# Fitting a minibinder to a Rhodospirillales phosphohydrolase

A surface that mixes nonpolar and charged groups poses a chemical problem: a binder must cover the former without stripping water from the latter and leaving them unpaired. The site on this target, a phosphohydrolase from Rhodospirillales, is such a surface, with proline, leucine and alanine lying among arginine, lysine and aspartate.

Target sequence: MNEHARAYPGRPFVGVGVVVFRQSDVLLTKRGKQPRLNSWSIPGGAQEIGETIEEAACREVLEETNVRIKNLGLIDVINSINHDDNNRVKFHYTLVDFVANWKSGEIVAGDDAADARWVSLSELADYKLRPLTLNVIRSANKFRKSSSFELRERSNTIL

The starting design is a helical minibinder of 66 residues: ELREILEKFKNSDDAEYIAEFIKELYQYFGRKAYEEAFELAKEIFEKAGNPELFERVKKILKRLLR

Computed backbone of the complex, before any changes:
Amino acid sequence: MNEHARAYPGRPFVGVGVVVFRQSDVLLTKRGKQPRLNSWSIPGGAQEIGETIEEAACREVLEETNVRIKNLGLIDVINSINHDDNNRVKFHYTLVDFVANWKSGEIVAGDDAADARWVSLSELADYKLRPLTLNVIRSANKFRKSSSFELRERSNTIL
Amino acid sequence: ELREILEKFKNSDDAEYIAEFIKELYQYFGRKAYEEAFELAKEIFEKAGNPELFERVKKILKRLLR
């Protein structure tokens, strides 16, 4: 995805991200193009016209990794608003994050992904993940364990 | 849990990644999360005998957050 193609949009984009579990391992993908070439994250991408957010989640995981998923649960909706040096909004995404289980398929990295892997929770630190990515993985792990969970406040903070 | 993450950075030589990580805490989780991470990184890296790593991180953060 070209960074300039999504810069200074006339309206927000909706993006999806999916924390996919196979037993206790999480699916990570390695970015195959700029920006952030070779960085690891969870599979995801922009919602397309005509899709539900669940359809976008399934499509992105399948395209990037050849993996099919089931049991989608909504974890969080995040404001991702990034400004340029002149305080103009350069990128604006509403990010919808899901947890899901592996249903079928063996990993074949595809589309914009250079690599994909099942990674244990204890190994995540080796992948230099962003704090947003680490947070959503932790939230997904708590969600799937059905433990008591404090209500987390969301804020519309303008930086 | 923020302490657990930062503890894993104490032996890293990638000050740029650590600084970007802390900057993004400000962006997505607010000033309190940023301040906590900044102070924890100082504490952890100094106790690990790596104050030079913290100084590099601090220098990069000044540039990123101007």
């Amino acid at each position: 995805m070209n960074e300039h193609a999504r810069a200074y949009p006339g309206r927000p984009f909706v993006g999806v991200g999916v924390v996919v579990f196979r037993q206790s391992d999480v699916l990570l993908t390695k970015r195959g193009k700029q920006p952030r070439l070779n960085s690891w994250s969870i599979p995801g991408g922009a919602q397309e016209i005509g899709e539900t957010i669940e359809e976008a989640a399934c499509r992105e995981v399948l395209e990037e990794t050849n993996v099919r998923i089931k049991n989608l649960g909504l974890i969080d909706v995040i404001n991702s608003i990034n400004h340029d040096d002149n305080n103009r909004v350069k990128f604006h995404y509403t990010l919808v994050d899901f947890v899901a289980n592996w249903k079928s398929g063996e990993i074949v990295a595809g589309d914009d992904a250079a690599d994909a892997r099942w990674v244990s929770l204890s190994e995540l630190a080796d992948y230099k993940l962003r704090p947003l990515t680490l947070n959503v993985i932790r939230s997904a792990n708590k969600f799937r364990k059905s433990s008591s969970f404090e209500l987390r406040e969301r804020s519309n903070t303008i930086l | 849990e923020l302490r657990e993450i930062l503890e894993k950075f104490k032996n890293s030589d990638d000050a740029e990644y650590i600084a970007e990580f802390i900057k993004e805490l400000y962006q997505y989780f607010g000033r309190k999360a940023y301040e906590e991470a900044f102070e924890l990184a100082k504490e952890i890296f100094e106790k690990a005998g790596n104050p030079e790593l913290f100084e590099r991180v601090k220098k990069i953060l000044k540039r990123l957050l101007r």

All structures and mutational effects described here come from computation, and none from experiment. Each mutant is made from, and compared with, the current lead, which at first is the starting design. Mutations are always in the binder.

## 1. F21R+Y26R+Y28V

All three positions lie in binder helix 2. Phe21 rests against target Arg130, Pro131 and Leu134, while Tyr26 has no stable contact. Tyr28 touches target Ser80 and Leu132 and hydrogen-bonds to Arg130.

The mutant scores far below the current lead and cannot be placed reliably on the target. Losing aromatic surface and adding positive charge near target Arg130 are both plausible causes.

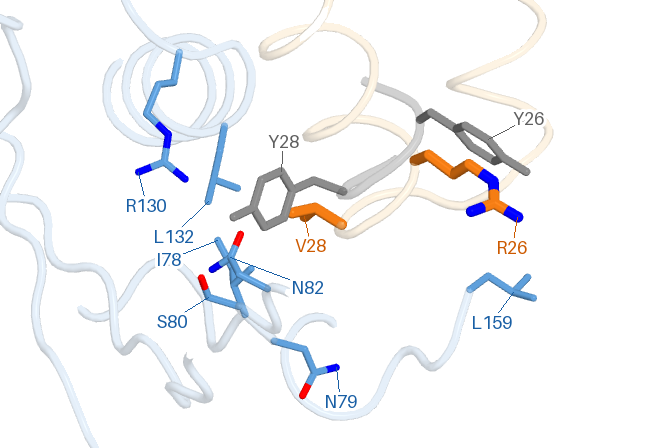
Y28V and Y26R are shown with target residues including Ser80, Arg130 and Leu132, with old side chains gray, new ones orange and the target's blue. In every panel, a dashed line is a polar contact in that particular model; a bond that most other predictions lack is treated as absent in the text.

## 2. Y28E

Here Tyr28 alone changes, putting a carboxylate where its ring meets target Ser80 and Leu132 and its hydroxyl reaches Arg130.

Predicted binding is greatly reduced, and no dependable binding geometry emerges. Glutamate could in principle pair with arginine, but it is probably a poor cover for the nonpolar leucine.

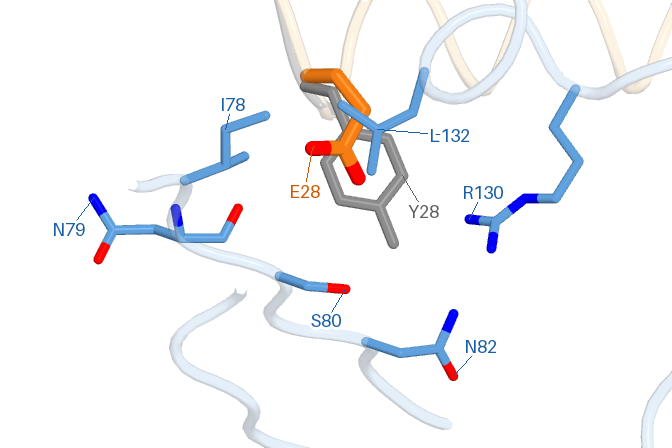
Y28E is shown among target Ile78, Ser80, Arg130 and Leu132.

## 3. E1T+D14G+F29Y

Glu1, at the binder's N terminus, touches target Arg138, and loop residue Asp14 forms a salt bridge with target Lys128. Phe29 in helix 2 lies against target Pro131, Leu132 and Asn135.

This combination scores far below the lead. Its placement is uncertain, so the loss of a charge pair cannot be separated from the added ring hydroxyl or the altered terminus.

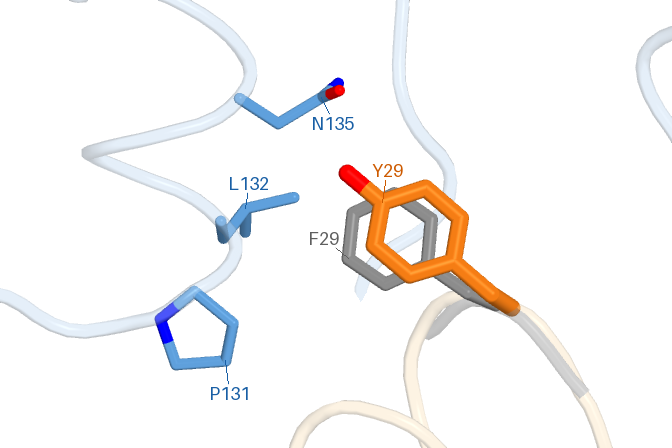
F29Y is shown by target Pro131, Leu132 and Asn135, with the mutant laid onto the earlier design's pose.

## 4. E1R+F21L+L25I

Glu1 adjoins target Arg138. In helix 2, Phe21 spans target Arg130, Pro131 and Leu134, and Leu25 also meets Pro131.

The result is a large reduction in predicted binding, with no well-defined complex. The helix mutations preserve nonpolar character but alter shape, which may spoil the fit around the proline. Repulsion between the new arginine and target Arg138 could also contribute.

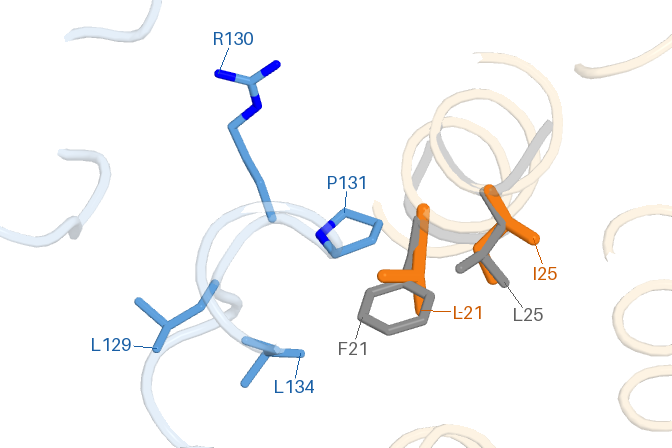
F21L and L25I appear beside target Arg130, Pro131 and Leu134.

## 5. E1D+F21R+E24Q

This mutant shortens Glu1, next to target Arg138, and replaces the Phe21 ring over target Pro131 and Leu134. It also neutralizes Glu24 in helix 2, the salt-bridge partner of target Arg130.

It scores far below the lead, and its contacts cannot be assigned. Helix 2 gains a cation and loses an anion, a change likely to be unwelcome opposite an arginine.

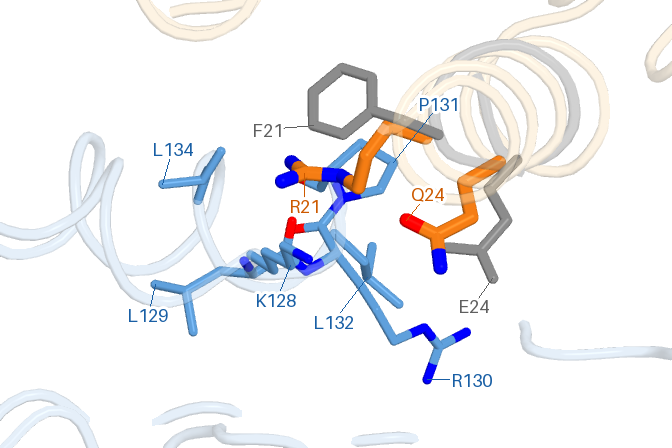
F21R and E24Q are superimposed on the earlier design's pose near target Arg130, Pro131 and Leu134.

## 6. L25F+Y28S+F29S

Leu25, Tyr28 and Phe29 cluster toward the end of helix 2. Together they cover target Pro131 and Leu132 and reach Ser80, Arg130 and Asn135.

Predicted binding is sharply reduced, and the binder finds no convincing orientation. Small, polar serines presumably leave the nonpolar patch uncovered, and a larger residue at position 25 does not rescue the combination.

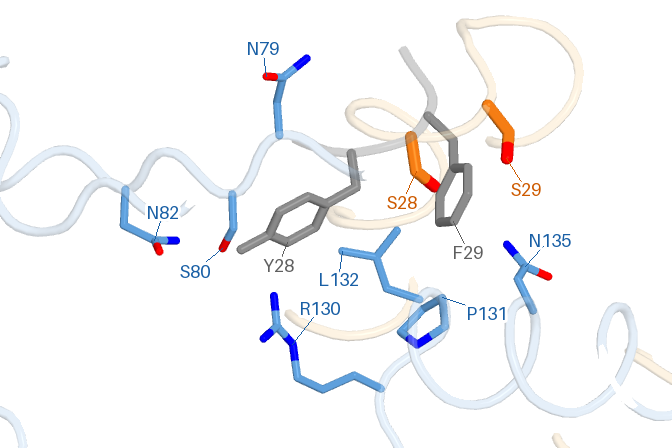
Y28S and F29S are drawn with target Ser80, Pro131, Leu132 and Asn135.

## 7. E24R

Glu24 pairs with target Arg130 and leans on Pro131. This mutation reverses its charge.

On its own, it puts the mutant far below the lead. There is no trustworthy structure to inspect, but the simplest inference is that attraction to target Arg130 has become repulsion.

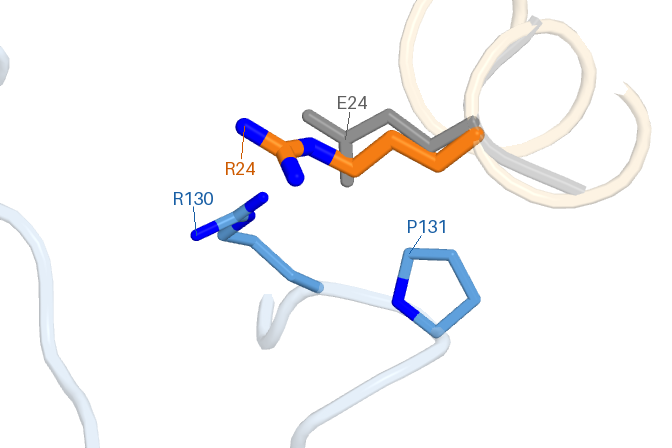
E24R is shown near target Arg130 and Pro131, with the mutant laid onto the earlier design's pose.

## 8. E24Q+L25G

Glu24 and Leu25 both touch target Pro131, and Glu24 also makes the salt bridge to target Arg130.

Predicted binding is much reduced, and the arrangement of the partners is unresolved. Glutamine lacks the charge for a salt bridge, while glycine removes packing surface and tends to destabilize helices. Either effect could be responsible.

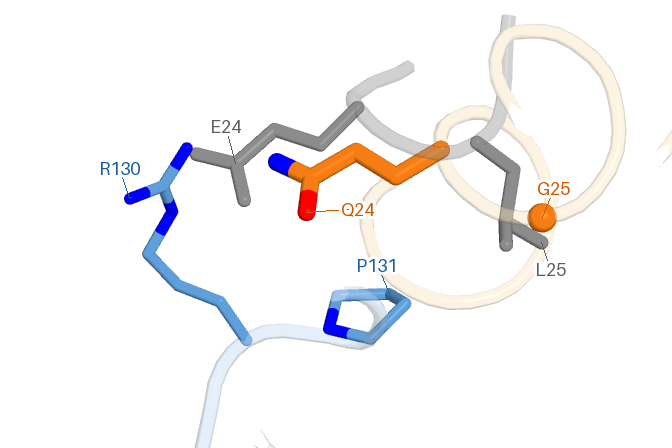
E24Q and L25G are shown with target Arg130 and Pro131.

## 9. F9Y+S12T

Phe9 lies in helix 1 and Ser12 in the following loop. Neither keeps a stable contact with the target.

The mutant scores above the starting design and becomes the current lead. Tyr9 hydrogen-bonds to the backbone of target Ala125 and rests against Lys128, whereas Thr12 stays out of contact. Nearby, binder Ile5 now reaches Ala125, and binder Lys8 forms a salt bridge with target Asp126. The new hydroxyl probably helps seat helix 1, although a contribution from Thr12 cannot be excluded.

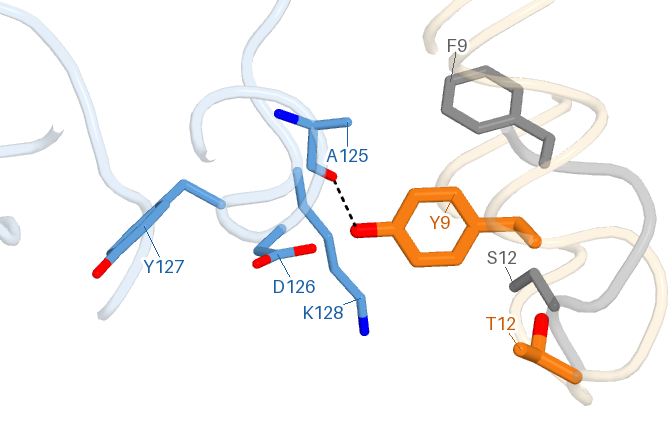
F9Y and S12T appear alongside target Ala125, Asp126, Tyr127 and Lys128.

## 10. E1M

In the current lead, the terminal Glu1 only grazes target Arg138.

With methionine, predicted binding is improved, and the mutation is carried forward. Met1 lies against target Leu134, suggesting that extra nonpolar cover is worth more here than a marginal contact between exposed charges.

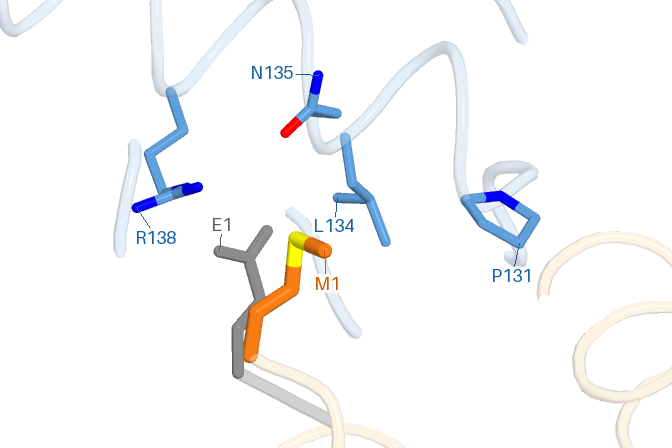
E1M is shown with target Pro131, Leu134, Asn135 and Arg138.

## 11. M1E+Y9F

Two positions return to their starting residues. Met1 covers target Leu134, while Tyr9 bonds to the backbone of target Ala125 and touches Lys128.

The double reversion scores far below the lead. Glu1 forms a salt bridge with target Arg138, but Phe9 makes no lasting contact, and binder Glu4 leaves target Ala125. The new charge pair apparently cannot repay the lost packing and hydrogen bond.

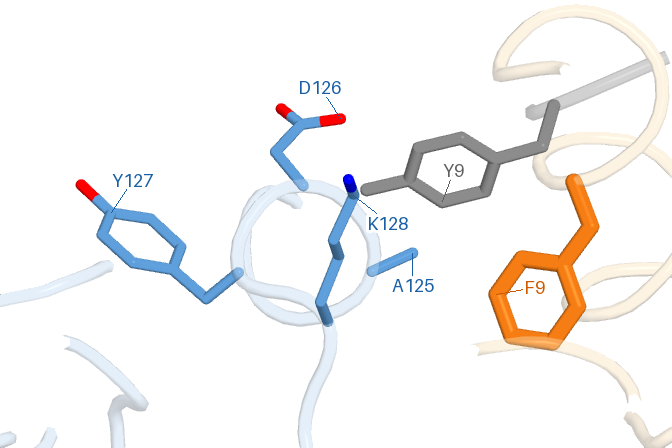
Y9F is drawn beside target Ala125, Asp126, Tyr127 and Lys128.

## 12. P51E

Pro51 sits in helix 4 and has no persistent contact with the target.

Predicted binding is essentially unchanged, so the lead keeps its proline. Glu51 makes no stable contact either, as expected for a position outside the interface.

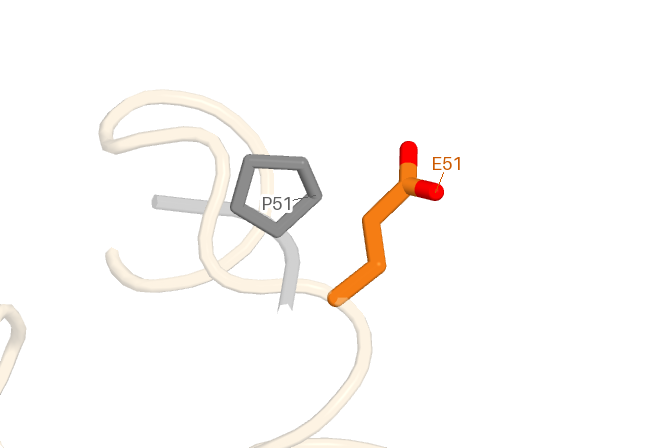
P51E is shown with no target residue close enough to draw.

## 13. D14E+Y17F+Y28F

Asp14 pairs with target Lys128. Tyr17 in helix 2 lies along target Lys128 and Leu129 and hydrogen-bonds to the Leu129 backbone. In this lead, Tyr28 contacts target Leu132.

The mutant scores below the lead. Glu14 retains the salt bridge, and Phe28 touches target Ile78 and Ser80 as well as Leu132. Phe17, however, keeps only its contact with Lys128. The missing backbone bond is a likely cost, though the mutations are not tested separately.

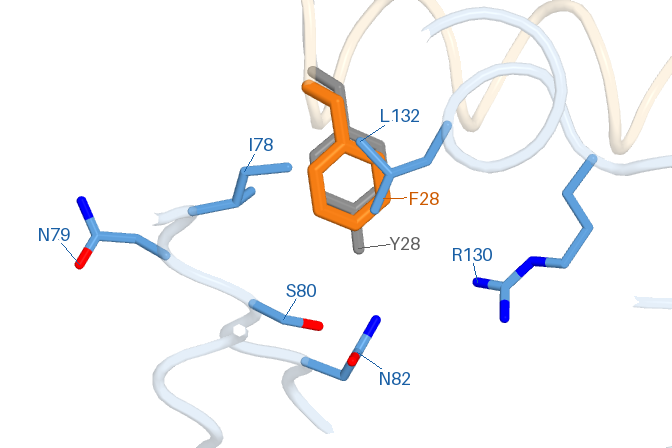
Y28F is shown among target Ile78, Ser80, Arg130 and Leu132.

## 14. E4N+Y17F

Glu4 in helix 1 touches target Ala125, while Tyr17 rests on target Lys128 and Leu129 and bonds to the latter's backbone.

Predicted binding is reduced. Asn4 loses contact, and Phe17 parts from Leu129. Binder Lys8 and Glu24 also lose packing against target Asp126 and Arg130, respectively. Two different mutants containing Y17F now fall short, which implicates the hydroxyl without proving its role.

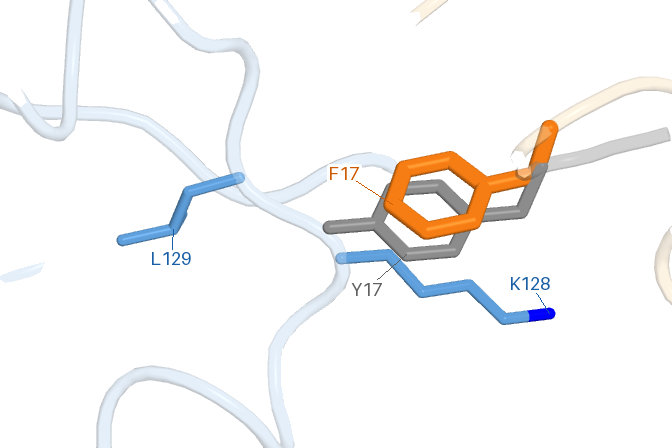
Y17F appears next to target Lys128 and Leu129.

## 15. Y9H

Tyr9 presents its ring to target Lys128 and its hydroxyl to the backbone of Ala125. Histidine offers a smaller polar ring.

This mutant scores below the lead. His9 still touches Lys128, but the backbone bond disappears, as does the packing of binder Lys8 against target Asp126. Histidine can donate a hydrogen bond, yet it is probably too short to make this one.

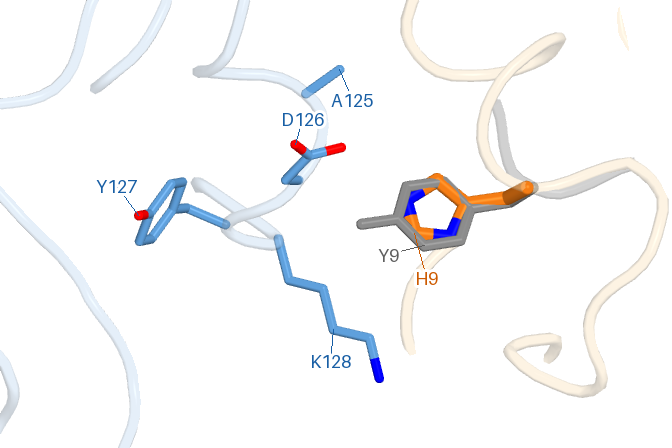
Y9H is shown with target Ala125, Asp126, Tyr127 and Lys128.

## 16. I5Y

Ile5 in helix 1 fits against target Ala125 and Leu134.

Tyrosine reduces predicted binding. It keeps those contacts, reaches target Leu124 and even hydrogen-bonds to the Leu129 backbone. Meanwhile, binder Lys8 trades its salt bridge with target Asp126 for a bond to the backbone of target Ser122, and binder Glu4 leaves Ala125. The bulky ring seems to win its own contacts at its neighbors' expense.

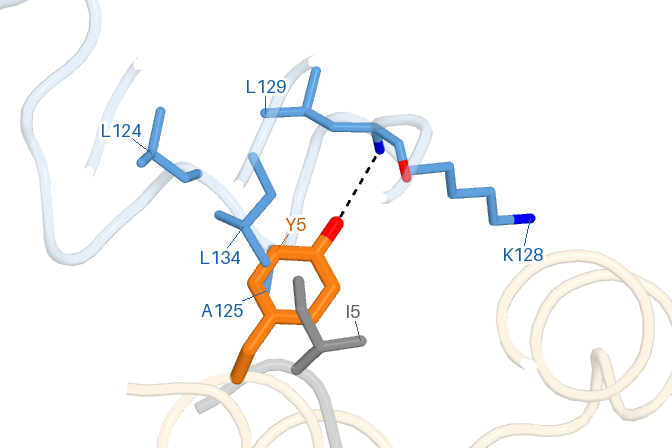
I5Y is shown near target Leu124, Ala125, Leu129 and Leu134, with the old binder laid onto the new pose.

## 17. F21Y+Y28I

In the current lead, Phe21 covers target Pro131 and Leu134, and Tyr28 covers target Leu132.

The pair scores below the lead. Both replacements keep the same partners, but binder Gln27 loses a hydrogen bond to the backbone of target Ile81, and binder Phe29 loses touch with target Asn135. Helix 2 may sit differently, and either mutation could be the cause.

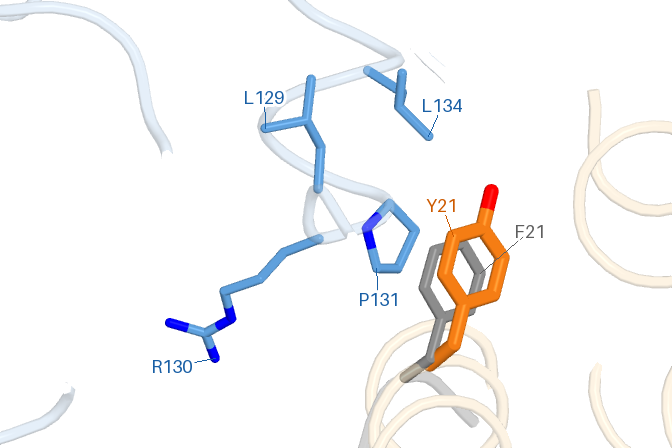
F21Y is drawn with target Leu129, Arg130, Pro131 and Leu134.

## 18. Y26L+F38Y+K59E

Tyr26, Phe38 and Lys59 belong to helices 2, 3 and 4, respectively. None is in regular contact with the target.

Predicted binding is improved, and all three mutations pass into the current lead. The new residues also stay off the target, although binder Phe29 gains contact with target Leu132. The contacts do not fully explain the result. Altered internal packing or a more negative charge near a basic site might contribute.

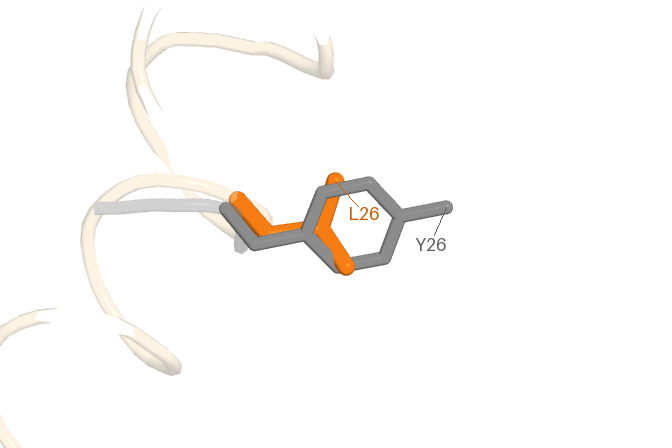
Y26L is shown with no target residue near enough to include.

## 19. Y9F+Y17G

Tyr9 and Tyr17 both touch target Lys128, and they hydrogen-bond to the backbones of target Ala125 and Leu129, respectively.

The mutant scores far below the lead. Phe9 still meets Lys128, but Gly17 has no stable contact and neither backbone bond survives. The salt bridge from binder Asp14 and the packing of binder Glu24 against target Arg130 are lost too. The grip on this target loop probably loosens as a whole, perhaps helped by glycine weakening helix 2.

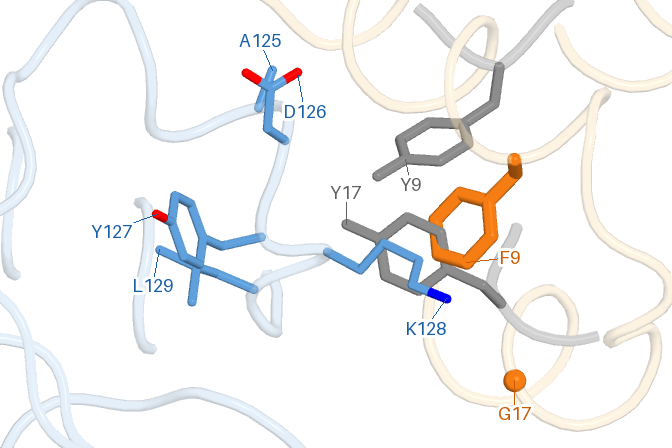
Y9F and Y17G appear beside target Ala125, Lys128 and Leu129.

## The final design

The best design overall is mutant 18, which carries E1M+F9Y+S12T+Y26L+F38Y+K59E. It scores far above the starting design, and its interface is predicted with confidence.

Final sequence: MLREILEKYKNTDDAEYIAEFIKELLQYFGRKAYEEAYELAKEIFEKAGNPELFERVKEILKRLLR

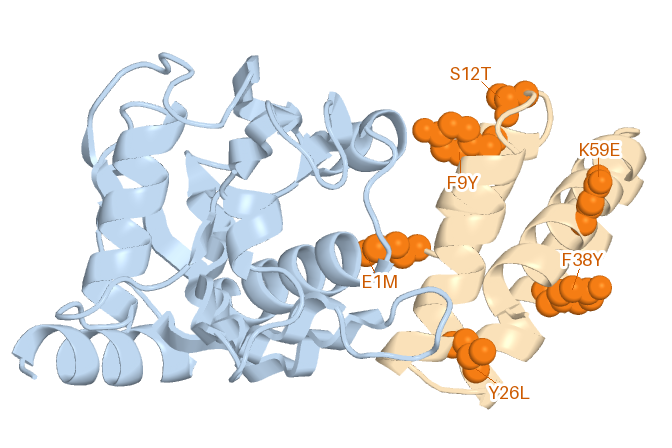
The whole final complex is shown with the target pale blue, the binder pale orange and the side chains that differ from the start as orange spheres.

## What the target wants from a binder

The predictions favor well-fitted nonpolar cover over target Pro131, Leu132 and Leu134. Binder Phe21, Leu25, Tyr28 and Phe29 supply it from helix 2, and Met1 and Ile5 extend it. Single mutations favor methionine over glutamate at position 1, isoleucine over tyrosine at position 5, and tyrosine over glutamate at position 28. The evidence for positions 21, 25 and 29 comes from contacts and combined mutations, so it is less specific.

Beside this patch, the predictions favor tyrosines at binder positions 9 and 17, whose rings meet target Lys128 while their hydroxyls reach the backbone at target Ala125 and Leu129. They also favor complementary charges: an acid at binder position 24 for target Arg130 and, less directly supported, an acid at 14 for target Lys128 and a lysine at 8 for target Asp126.

The changes to avoid, on these predictions, are positive charge facing target Arg130, small or charged residues in the nonpolar cluster, glycine at contact positions in helix 2, and loss of the hydroxyls that reach the target backbone. Added bulk also calls for caution, since a side chain can gain contacts while predicted binding falls.